# Designing a nanobody against an Asp23/Gls24 family protein

Our starting design is a 118-residue nanobody, modelled against a largely helical face of an Asp23/Gls24 family envelope stress response protein from Eubacteriales.

Target sequence: MAVVIRNKFGAIAVNRIVLNKMVIEQLLEMEDELILCNKKGMPIKKNPTPFIDSDYYDAVELTERKNGVRIKISIIVIINSGKNIADITEQIMDRIEENFELLKLDKPRKISIYIKGIKREEIEKRNIEVVRRNV

Starting nanobody: EVQLVESGGGLVQPGGSLRLSCAASDYIFRFFPMGWYRQAPGKGREFVAAISSRGSTDYADSVKGRFTISRDNSKNTVYLQMNSLRAEDTAVYYCAAGLAYLESDLYWGQGTQVTVSS

Co-folded model of the target and the binder:
């Protein structure tokens, strides 16, 4: 699944780690709609610099299987009067699939979004799975 | 083969300004943080400024208030506006992209020389 980007100093492969980071970057663009959290539902602290973001990999797991890429995402959803959980999760899945298409990669085989909590003025603890499969 | 190409370096007098550009030729770079490092003669490479894919910025203390990083995704380009330049700003300036987890894994351009002298 690697896409190779070359320059006169060497080559870059788009591997699992790079794709995982791309997913994280897309989710961080939605900070008004969601908070990245670990599998226990604890929010991930924002990094002070754009280049250092290793803690966010606790929220996003990307694995490559025989049948394709699988992505697991842990979030707390921020609810307001304009969006519901279905809208937010659909937006996440659509953005990820668009990015894969732009890189000329097959869509992820499975995207699982685990909603660990819901915030309007306070966080409600939840364990909800939302899945999209592409065959 | 260079996917990050810096430009805009040159010779400038103290107090002057320069604008550096870093053109990324691959669409993938817009999804990642990008920034600038610099290396003065006989010194190690040091952080200058970074901008996330969302536009969030960070600066080294030595350049805060004088340098501004910005990004134009329609042109796939990152800019460094350098004002109030000082002799100690003399260095080769490298564009960098954070495609992986660690600073040691940054993807580098070839650099552009900035010289501040009377």
């Amino acid at each position: 699944m690697a896409v190779v980007i070359r320059n006169k100093f060497g080559a870059i492969a788009v591997n699992r780690i790079v794709l995982n980071k791309m997913v994280i970057e897309q989710l961080l663009e939605m900070e008004d709609e969601l908070i990245l959290c670990n599998k226990k539902g604890m929010p991930i602290k924002k990094n002070p610099t754009p280049f250092i973001d290793s803690d966010y990999y606790d929220a996003v797991e990307l694995t490559e299987r025989k049948n394709g890429v699988r992505i697991k995402i842990s979030i707390i959803v921020i609810i307001n009067s304009g969006k519901n959980i279905a809208d937010i999760t659909e937006q996440i899945m659509d953005r990820i699939e668009e990015n894969f298409e732009l890189l000329k990669l097959d869509k992820p085989r499975k995207i699982s979004i685990y909603i660990k909590g819901i915030k309007r003025e306070e966080i409600e603890k939840r364990n909800i799975e939302v899945v999209r499969r592409n065959v | 083969e260079v996917q990050l190409v810096e430009s805009g370096g040159g010779l400038v007098q103290p107090g002057g300004s320069l604008r550096l550009s870093c053109a990324a030729s691959d669409y993938i770079f817009r999804f990642f943080p990008m920034g600038w490092y610099r290396q003065a003669p006989g010194k190690g490479r040091e952080f200058v400024a970074a901008i996330s894919s969302r536009g969030s910025t960070d600066y080294a203390d030595s350049v805060k208030g004088r340098f501004t990083i910005s990004r134009d995704n329609s042109k796939n380009t990152v800019y460094l506006q350098m004002n109030s330049l000082r002799a100690e700003d003399t260095a080769v300036y490298y564009c960098a992209a954070g495609l992986a987890y660690l600073e040691s894994d940054l993807y580098w351009g070839q650099g552009t020389q900035v010289t501040v002298s009377s």

Residues are numbered sequentially along each chain, without an antibody numbering scheme. Every structure and binding outcome here is a computer prediction, not a measurement.

The nanobody's CDR1 lays Phe31 against the target's Met22 and Asn99, and Phe32 against Val18, Lys21 and Met22. Its Pro33, Ala50 and framework residues Tyr37 and Phe47 gather around the target loop bearing Pro50 and Phe51. CDR2 reaches the target's Glu25 and Glu31, while the CDR3 backbone hydrogen-bonds to Lys21.

Each mutant is compared with the parent sequence, meaning the best design up to that point.

## S52R/E103D

Is the S52R/E103D mutant a weaker or stronger partner for the target? Stronger, the prediction says.

In CDR2, Ser52 simply rests against the target's Pro50. Arginine keeps that contact, extends along Leu28 and Glu29, and forms a salt bridge with Glu25. The pose shifts, bringing the binder's Phe31 onto the target's Leu102 and Leu103, while CDR3 position 103 makes no lasting contact as either acid. A long cation beside an acidic helix is the likelier source of the gain, though neither substitution is tested alone. Both enter the parent sequence.

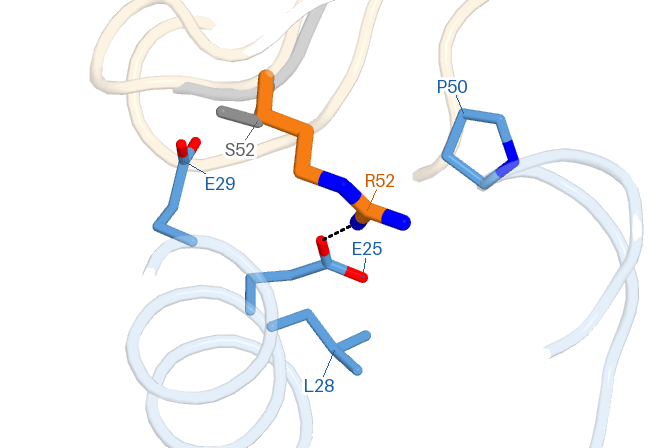
S52R beside the target's Glu25, Leu28, Glu29 and Pro50, with the old binder overlaid on the new pose, the old side chain gray, the new one orange and target residues blue. These views use one predicted model apiece and draw its polar contacts as dashes; the description keeps to bonds found in a majority of the models.

## Y27F/F31D

Would you expect Y27F/F31D to help this binder engage the target? No, it is predicted to hinder engagement severely.

In the parent's CDR1, Tyr27 touches the target's Leu103, and Phe31 lies among Met22, Asn99, Leu102 and Leu103. The mutant cannot be placed reliably, so we have no new contacts to read. Putting a charge into that mostly hydrophobic patch seems more damaging than removing a hydroxyl, but the effects are not separated. The parent stands.

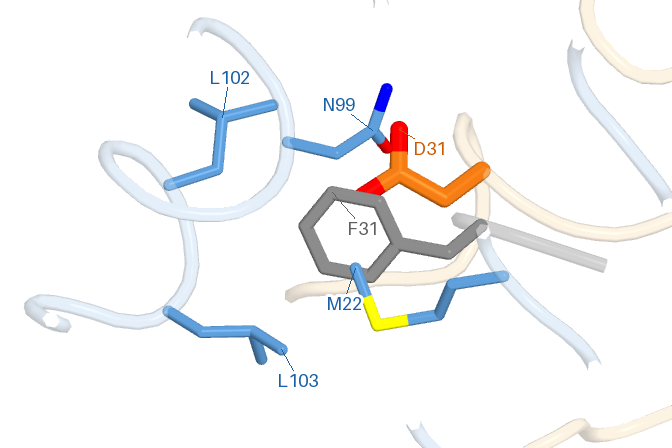
F31D with the target's Met22, Asn99, Leu102 and Leu103.

## F31H/R54P

Should we expect F31H/R54P to boost binding? No, expect a steep decline in modelled binding.

Histidine at binder position 31 still meets the target's Met22 and Leu102 and hydrogen-bonds to Asn99, but loses Leu103. In CDR2, Arg54 had offered hydrogen bonds to the target's Gln26 and Glu29 and a salt bridge to Glu98, despite lying near the positive Arg95. Proline merely leans on Glu29. With neither a charged side chain nor a backbone NH, it plausibly dismantles this network, although histidine may share the blame. We keep neither.

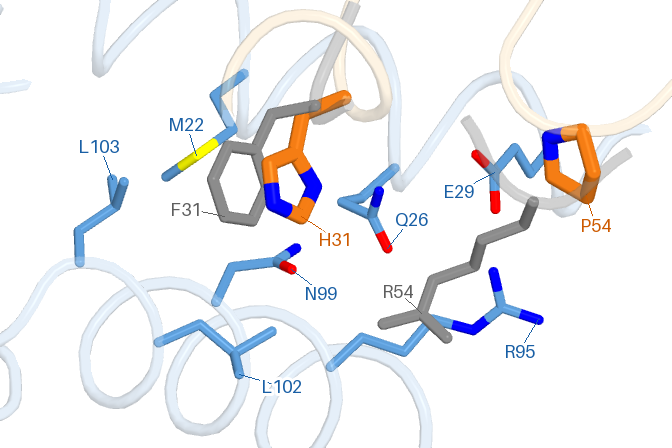
F31H/R54P with the target's Met22, Gln26, Glu29, Arg95, Asn99, Leu102 and Leu103.

## A100S

If A100S were made, would binding suffer? No, it is predicted to hold steady.

Alanine and serine at this CDR3 position both just graze the target's Lys21. Next door, the binder's Tyr101 trades the target's Ile17 and Tyr57 for Ile12. The added hydroxyl apparently finds nothing useful to do, and Ala100 stays.

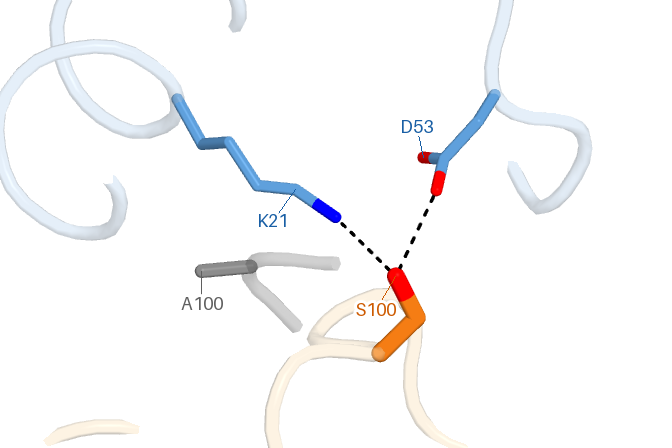
A100S near the target's Lys21 and Asp53, with the old binder overlaid on the new pose.

## R52L/S53D

Does R52L/S53D make a weaker or stronger partner? A much weaker one, according to the model.

The parent's Arg52 pairs with the target's Glu25, and its Ser53 hydrogen-bonds to Gln26 and, through the backbone, Glu29. No trustworthy pose emerges for the mutant. Removing a positive charge and adding a negative one beside these glutamates probably turns attraction into repulsion, though we cannot apportion the damage. Both substitutions are dropped.

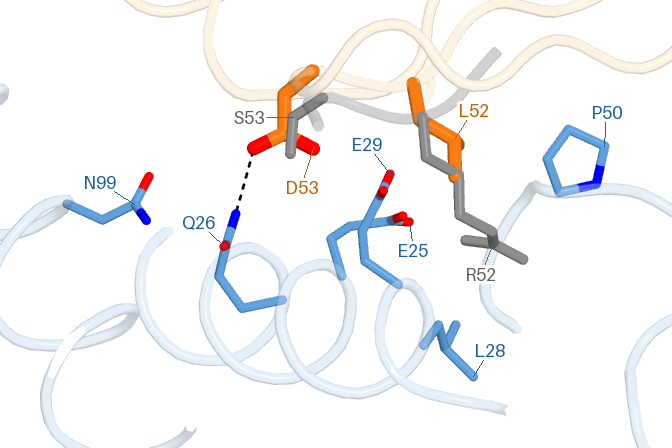
R52L/S53D with the target's Glu25, Gln26, Leu28, Glu29, Pro50 and Asn99.

## F31Y/A97Q

Would you expect F31Y/A97Q to help engagement? No, the computed interaction is far poorer.

Tyrosine at binder position 31 keeps the same target neighbours as phenylalanine. At the base of CDR3, Ala97 brushes the target's Phe51, whereas glutamine has no steady partner. The pose moves, and the binder's Tyr101 leaves the target's Ile17 and Tyr57, but that loss was harmless with A100S. These contacts do not explain so large a fall, and the parent is unchanged.

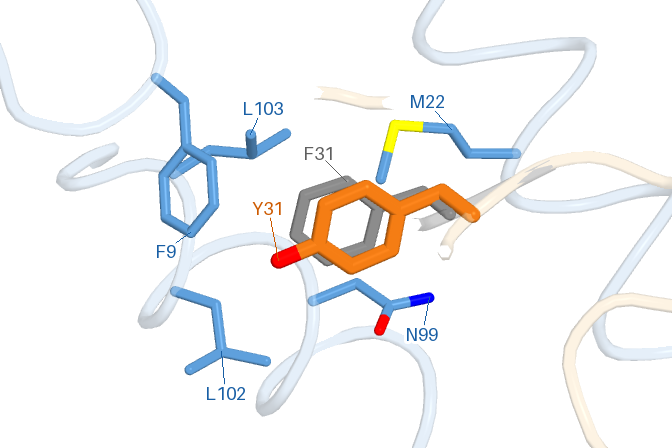
F31Y with the target's Phe9, Met22, Asn99, Leu102 and Leu103.

## D58K

Should we expect D58K to boost binding? Yes, a boost is predicted.

Asp58 in CDR2 hardly reaches the target's Pro50, while lysine lies against it. The backbone of the binder's Ala100 also gains a hydrogen bond to the target's Lys21. Lysine's longer hydrocarbon stem suits a proline ring, and reversing the charge may help a loop that faces several acids. This substitution acts alone, so it earns the credit and joins the parent sequence.

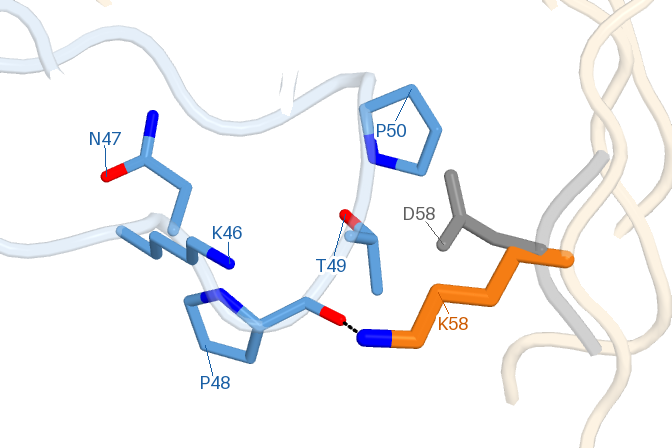
D58K beside the target's Lys46, Asn47, Pro48, Thr49 and Pro50.

## F29S/L106A

If F29S/L106A were made, would binding suffer? No, predicted binding actually improves.

CDR1 position 29 has no stable contact before or after, and CDR3 position 106 touches the target's Phe51 as either leucine or alanine. The differences lie elsewhere: the binder's Ser53 gains hydrogen bonds to the target's Glu25, while its Phe47 and Ala50 lose Thr49 and Phe51, respectively. Smaller side chains may let the loops settle differently, but the direct contacts offer no explanation. Both substitutions are carried forward.

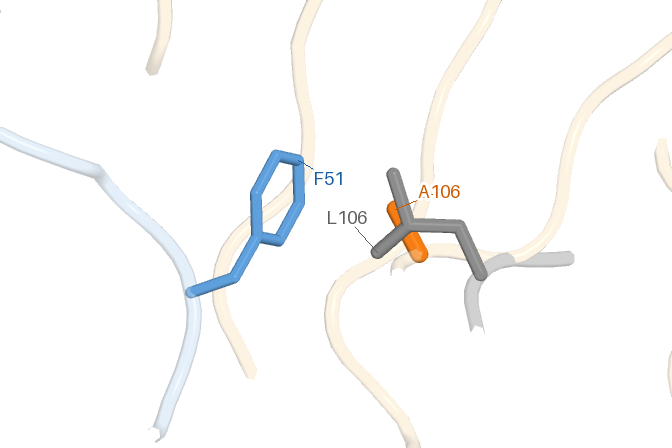
L106A beside the target's Phe51.

## S53Y

Is S53Y a weaker or stronger partner for the target? Far weaker, it appears from the prediction.

The binder's Ser53 now hydrogen-bonds to the target's Glu25 and Gln26 with its side chain, and to Glu25 and Glu29 with its backbone. Tyrosine retains only the backbone bond to Glu29, and the binder's Gly55 loses its own bond to that residue. Both side chains carry a hydroxyl, but serine holds it close to the main chain, which this snug polar site seems to require. Serine stays.

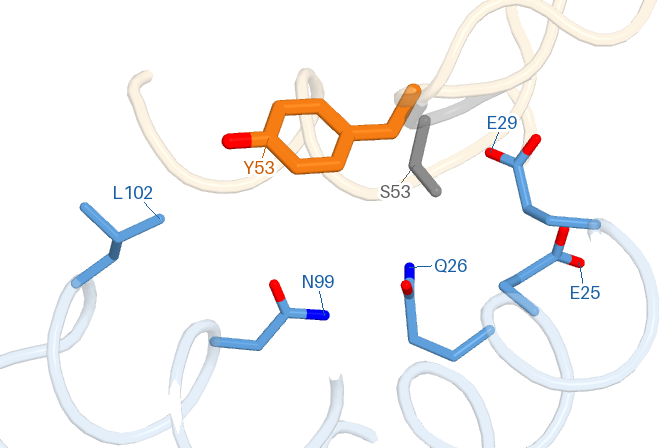
S53Y with the target's Glu25, Gln26, Glu29, Asn99 and Leu102.

## P33N

Would you expect P33N to help the binder engage? No, it should hinder engagement badly in the model.

Pro33, at the end of CDR1, sits against the target's Glu25 and Pro50. With asparagine, the complex has no dependable predicted arrangement. Proline probably supplies both a compact nonpolar surface and a restrained backbone, neither of which asparagine provides. We retain it.

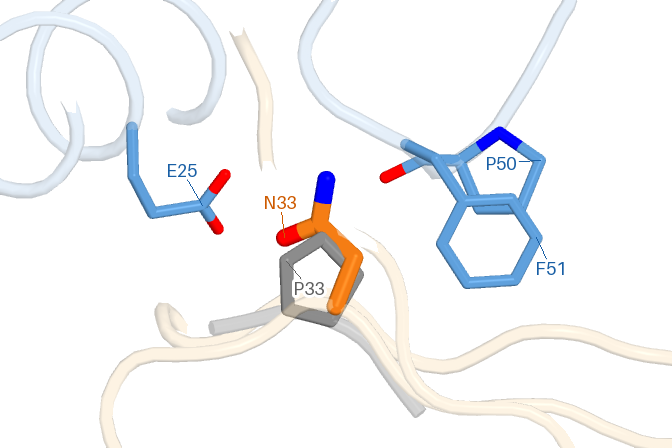
P33N with the target's Glu25, Pro50 and Phe51, the mutant overlaid on the earlier design's pose.

## D103N

Should we expect D103N to boost binding? No, expect essentially no change in the prediction.

Asp103 in CDR3 only skims the target's Lys21, Ser54 and Tyr57, and asparagine makes no persistent contact. Elsewhere, the parent's salt bridge from Lys58 to the target's Glu31 disappears, and the binder's Ala50 replaces Ala106 against Phe51. Charge at this peripheral position seems to matter little, and Asp103 remains.

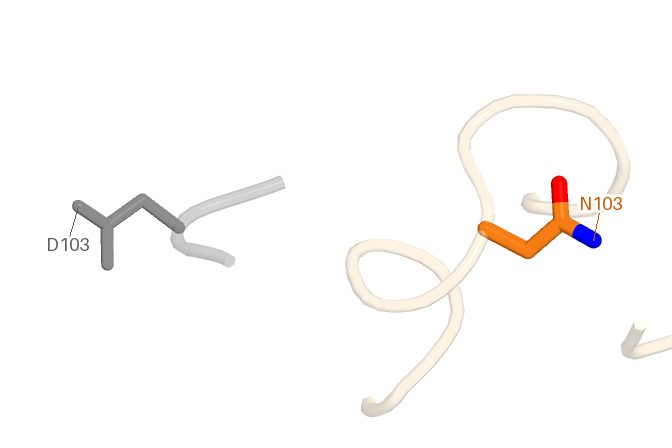
D103N, with the old binder overlaid on the new pose and no target residue near enough to draw.

## S56R/L102Y

If S56R/L102Y were made, would binding suffer? No, computed binding stays about level.

Ser56 in CDR2 hydrogen-bonds to the target's Glu29. Arginine still bonds to that residue and adds salt bridges to Glu31 and Asp32, but the binder's Lys58 loses its bridge to Glu31. CDR3 position 102 only grazes the target's Lys21 as leucine or tyrosine. The arginine may largely be taking over lysine's job, so new salt bridges need not bring a net gain. Neither substitution is kept.

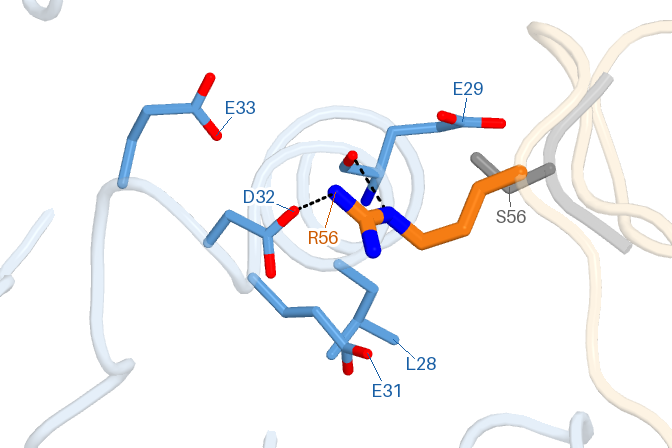
S56R with the target's Leu28, Glu29, Glu31, Asp32 and Glu33.

## F32V/A100G

Is F32V/A100G a weaker or stronger partner? Much weaker, the calculation suggests.

Phe32 in CDR1 nestles among the target's Val18, Lys21, Met22 and Ile52, whereas valine scarcely reaches Lys21 and Glu25. The binder's Ala100 rests on the target's Lys21, but glycine gives that up and only brushes Tyr57. The binder's Ser53 also loses its side-chain bond to Glu25. An underfilled hydrophobic site is a likely cause, perhaps compounded by a looser CDR3. The parent stands.

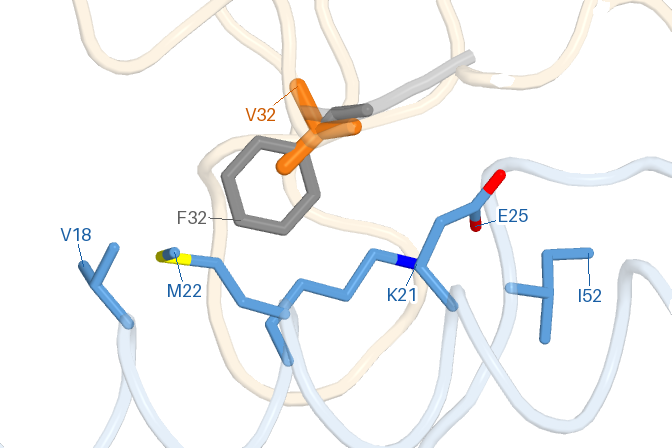
F32V with the target's Val18, Lys21, Met22, Glu25 and Ile52.

## Y27T/F32Q

Would you expect Y27T/F32Q to help engagement? No, it is predicted to hinder it.

The binder's Tyr27 now lies on the target's Ile5, a contact threonine does not maintain. Glutamine at binder position 32 keeps the target's Lys21 but loses Val18, Met22 and Ile52, and the pose shifts. A polar amide is presumably a poor replacement for a ring here, although both substitutions remove aromatic contacts and either could contribute. We keep neither.

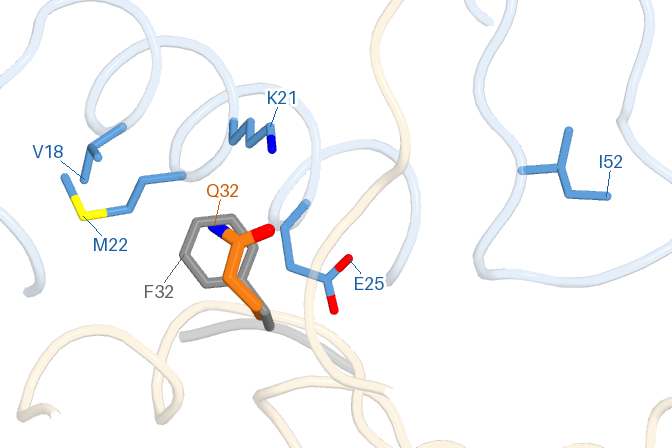
F32Q with the target's Val18, Lys21, Met22, Glu25 and Ile52.

## F32L

Should we expect F32L to boost binding? No, expect a decline in predicted binding.

Leucine holds the target's Lys21 and Met22 but misses Val18 and Ile52. In CDR2, Ser53, Arg54 and Ser56 also lose hydrogen bonds to the target. This lone substitution suggests that hydrophobicity is not enough: the site seems to need phenylalanine's breadth, as the valine and glutamine mutants also imply. Phe32 stays.

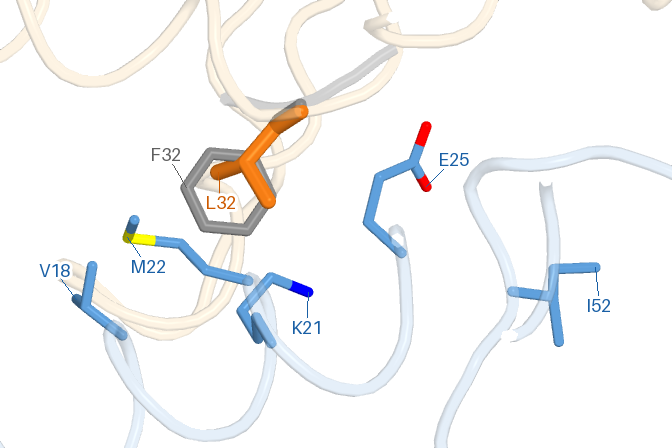
F32L with the target's Val18, Lys21, Met22, Glu25 and Ile52.

## What the target wants

The best design carries F29S/S52R/D58K/E103D/L106A. Its predicted binding is far better than that of the starting design, and its interface is modelled with confidence.

Final nanobody: EVQLVESGGGLVQPGGSLRLSCAASDYISRFFPMGWYRQAPGKGREFVAAIRSRGSTKYADSVKGRFTISRDNSKNTVYLQMNSLRAEDTAVYYCAAGLAYLDSDAYWGQGTQVTVSS

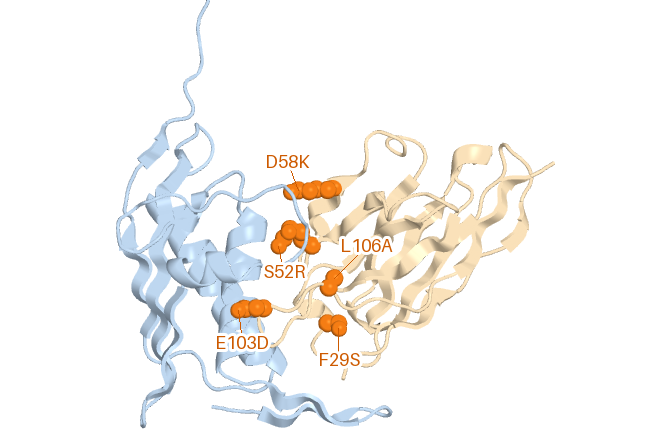
The whole final complex, with the target pale blue, the binder pale orange and the side chains that differ from the start as orange spheres.

In CDR1, the predictions favor a nonpolar core. Phe32 spans the target's Val18, Lys21, Met22 and Ile52, and Pro33 sits against Glu25 and Pro50. Phe31 covers the target's Met22, Asn99, Leu102 and Leu103, though its replacements were only tested alongside other substitutions.

In CDR2, they favor positive side chains around a small hydrogen-bonding one. Arg52 pairs with the target's Glu25, Arg54 with Glu98 and Lys58 with Glu31, while Ser53 fits closely against Glu25, Gln26 and Glu29. The case is clearest for Ser53 and Lys58, each tested alone.

CDR3 appears more forgiving, tolerating serine at 100, asparagine at 103 and alanine at 106. In the final model, the binder's Tyr101 covers the target's Ile12 and Val18, and its Tyr37, Ala96 and Ala106 meet Phe51.

The predictions argue against shrinking the binder's Phe32, replacing its Pro33 with a flexible polar residue, or putting bulk at position 53. More tentatively, they disfavor polar groups at binder position 31, losing either CDR2 arginine, and adding acid where CDR2 faces the target's glutamates.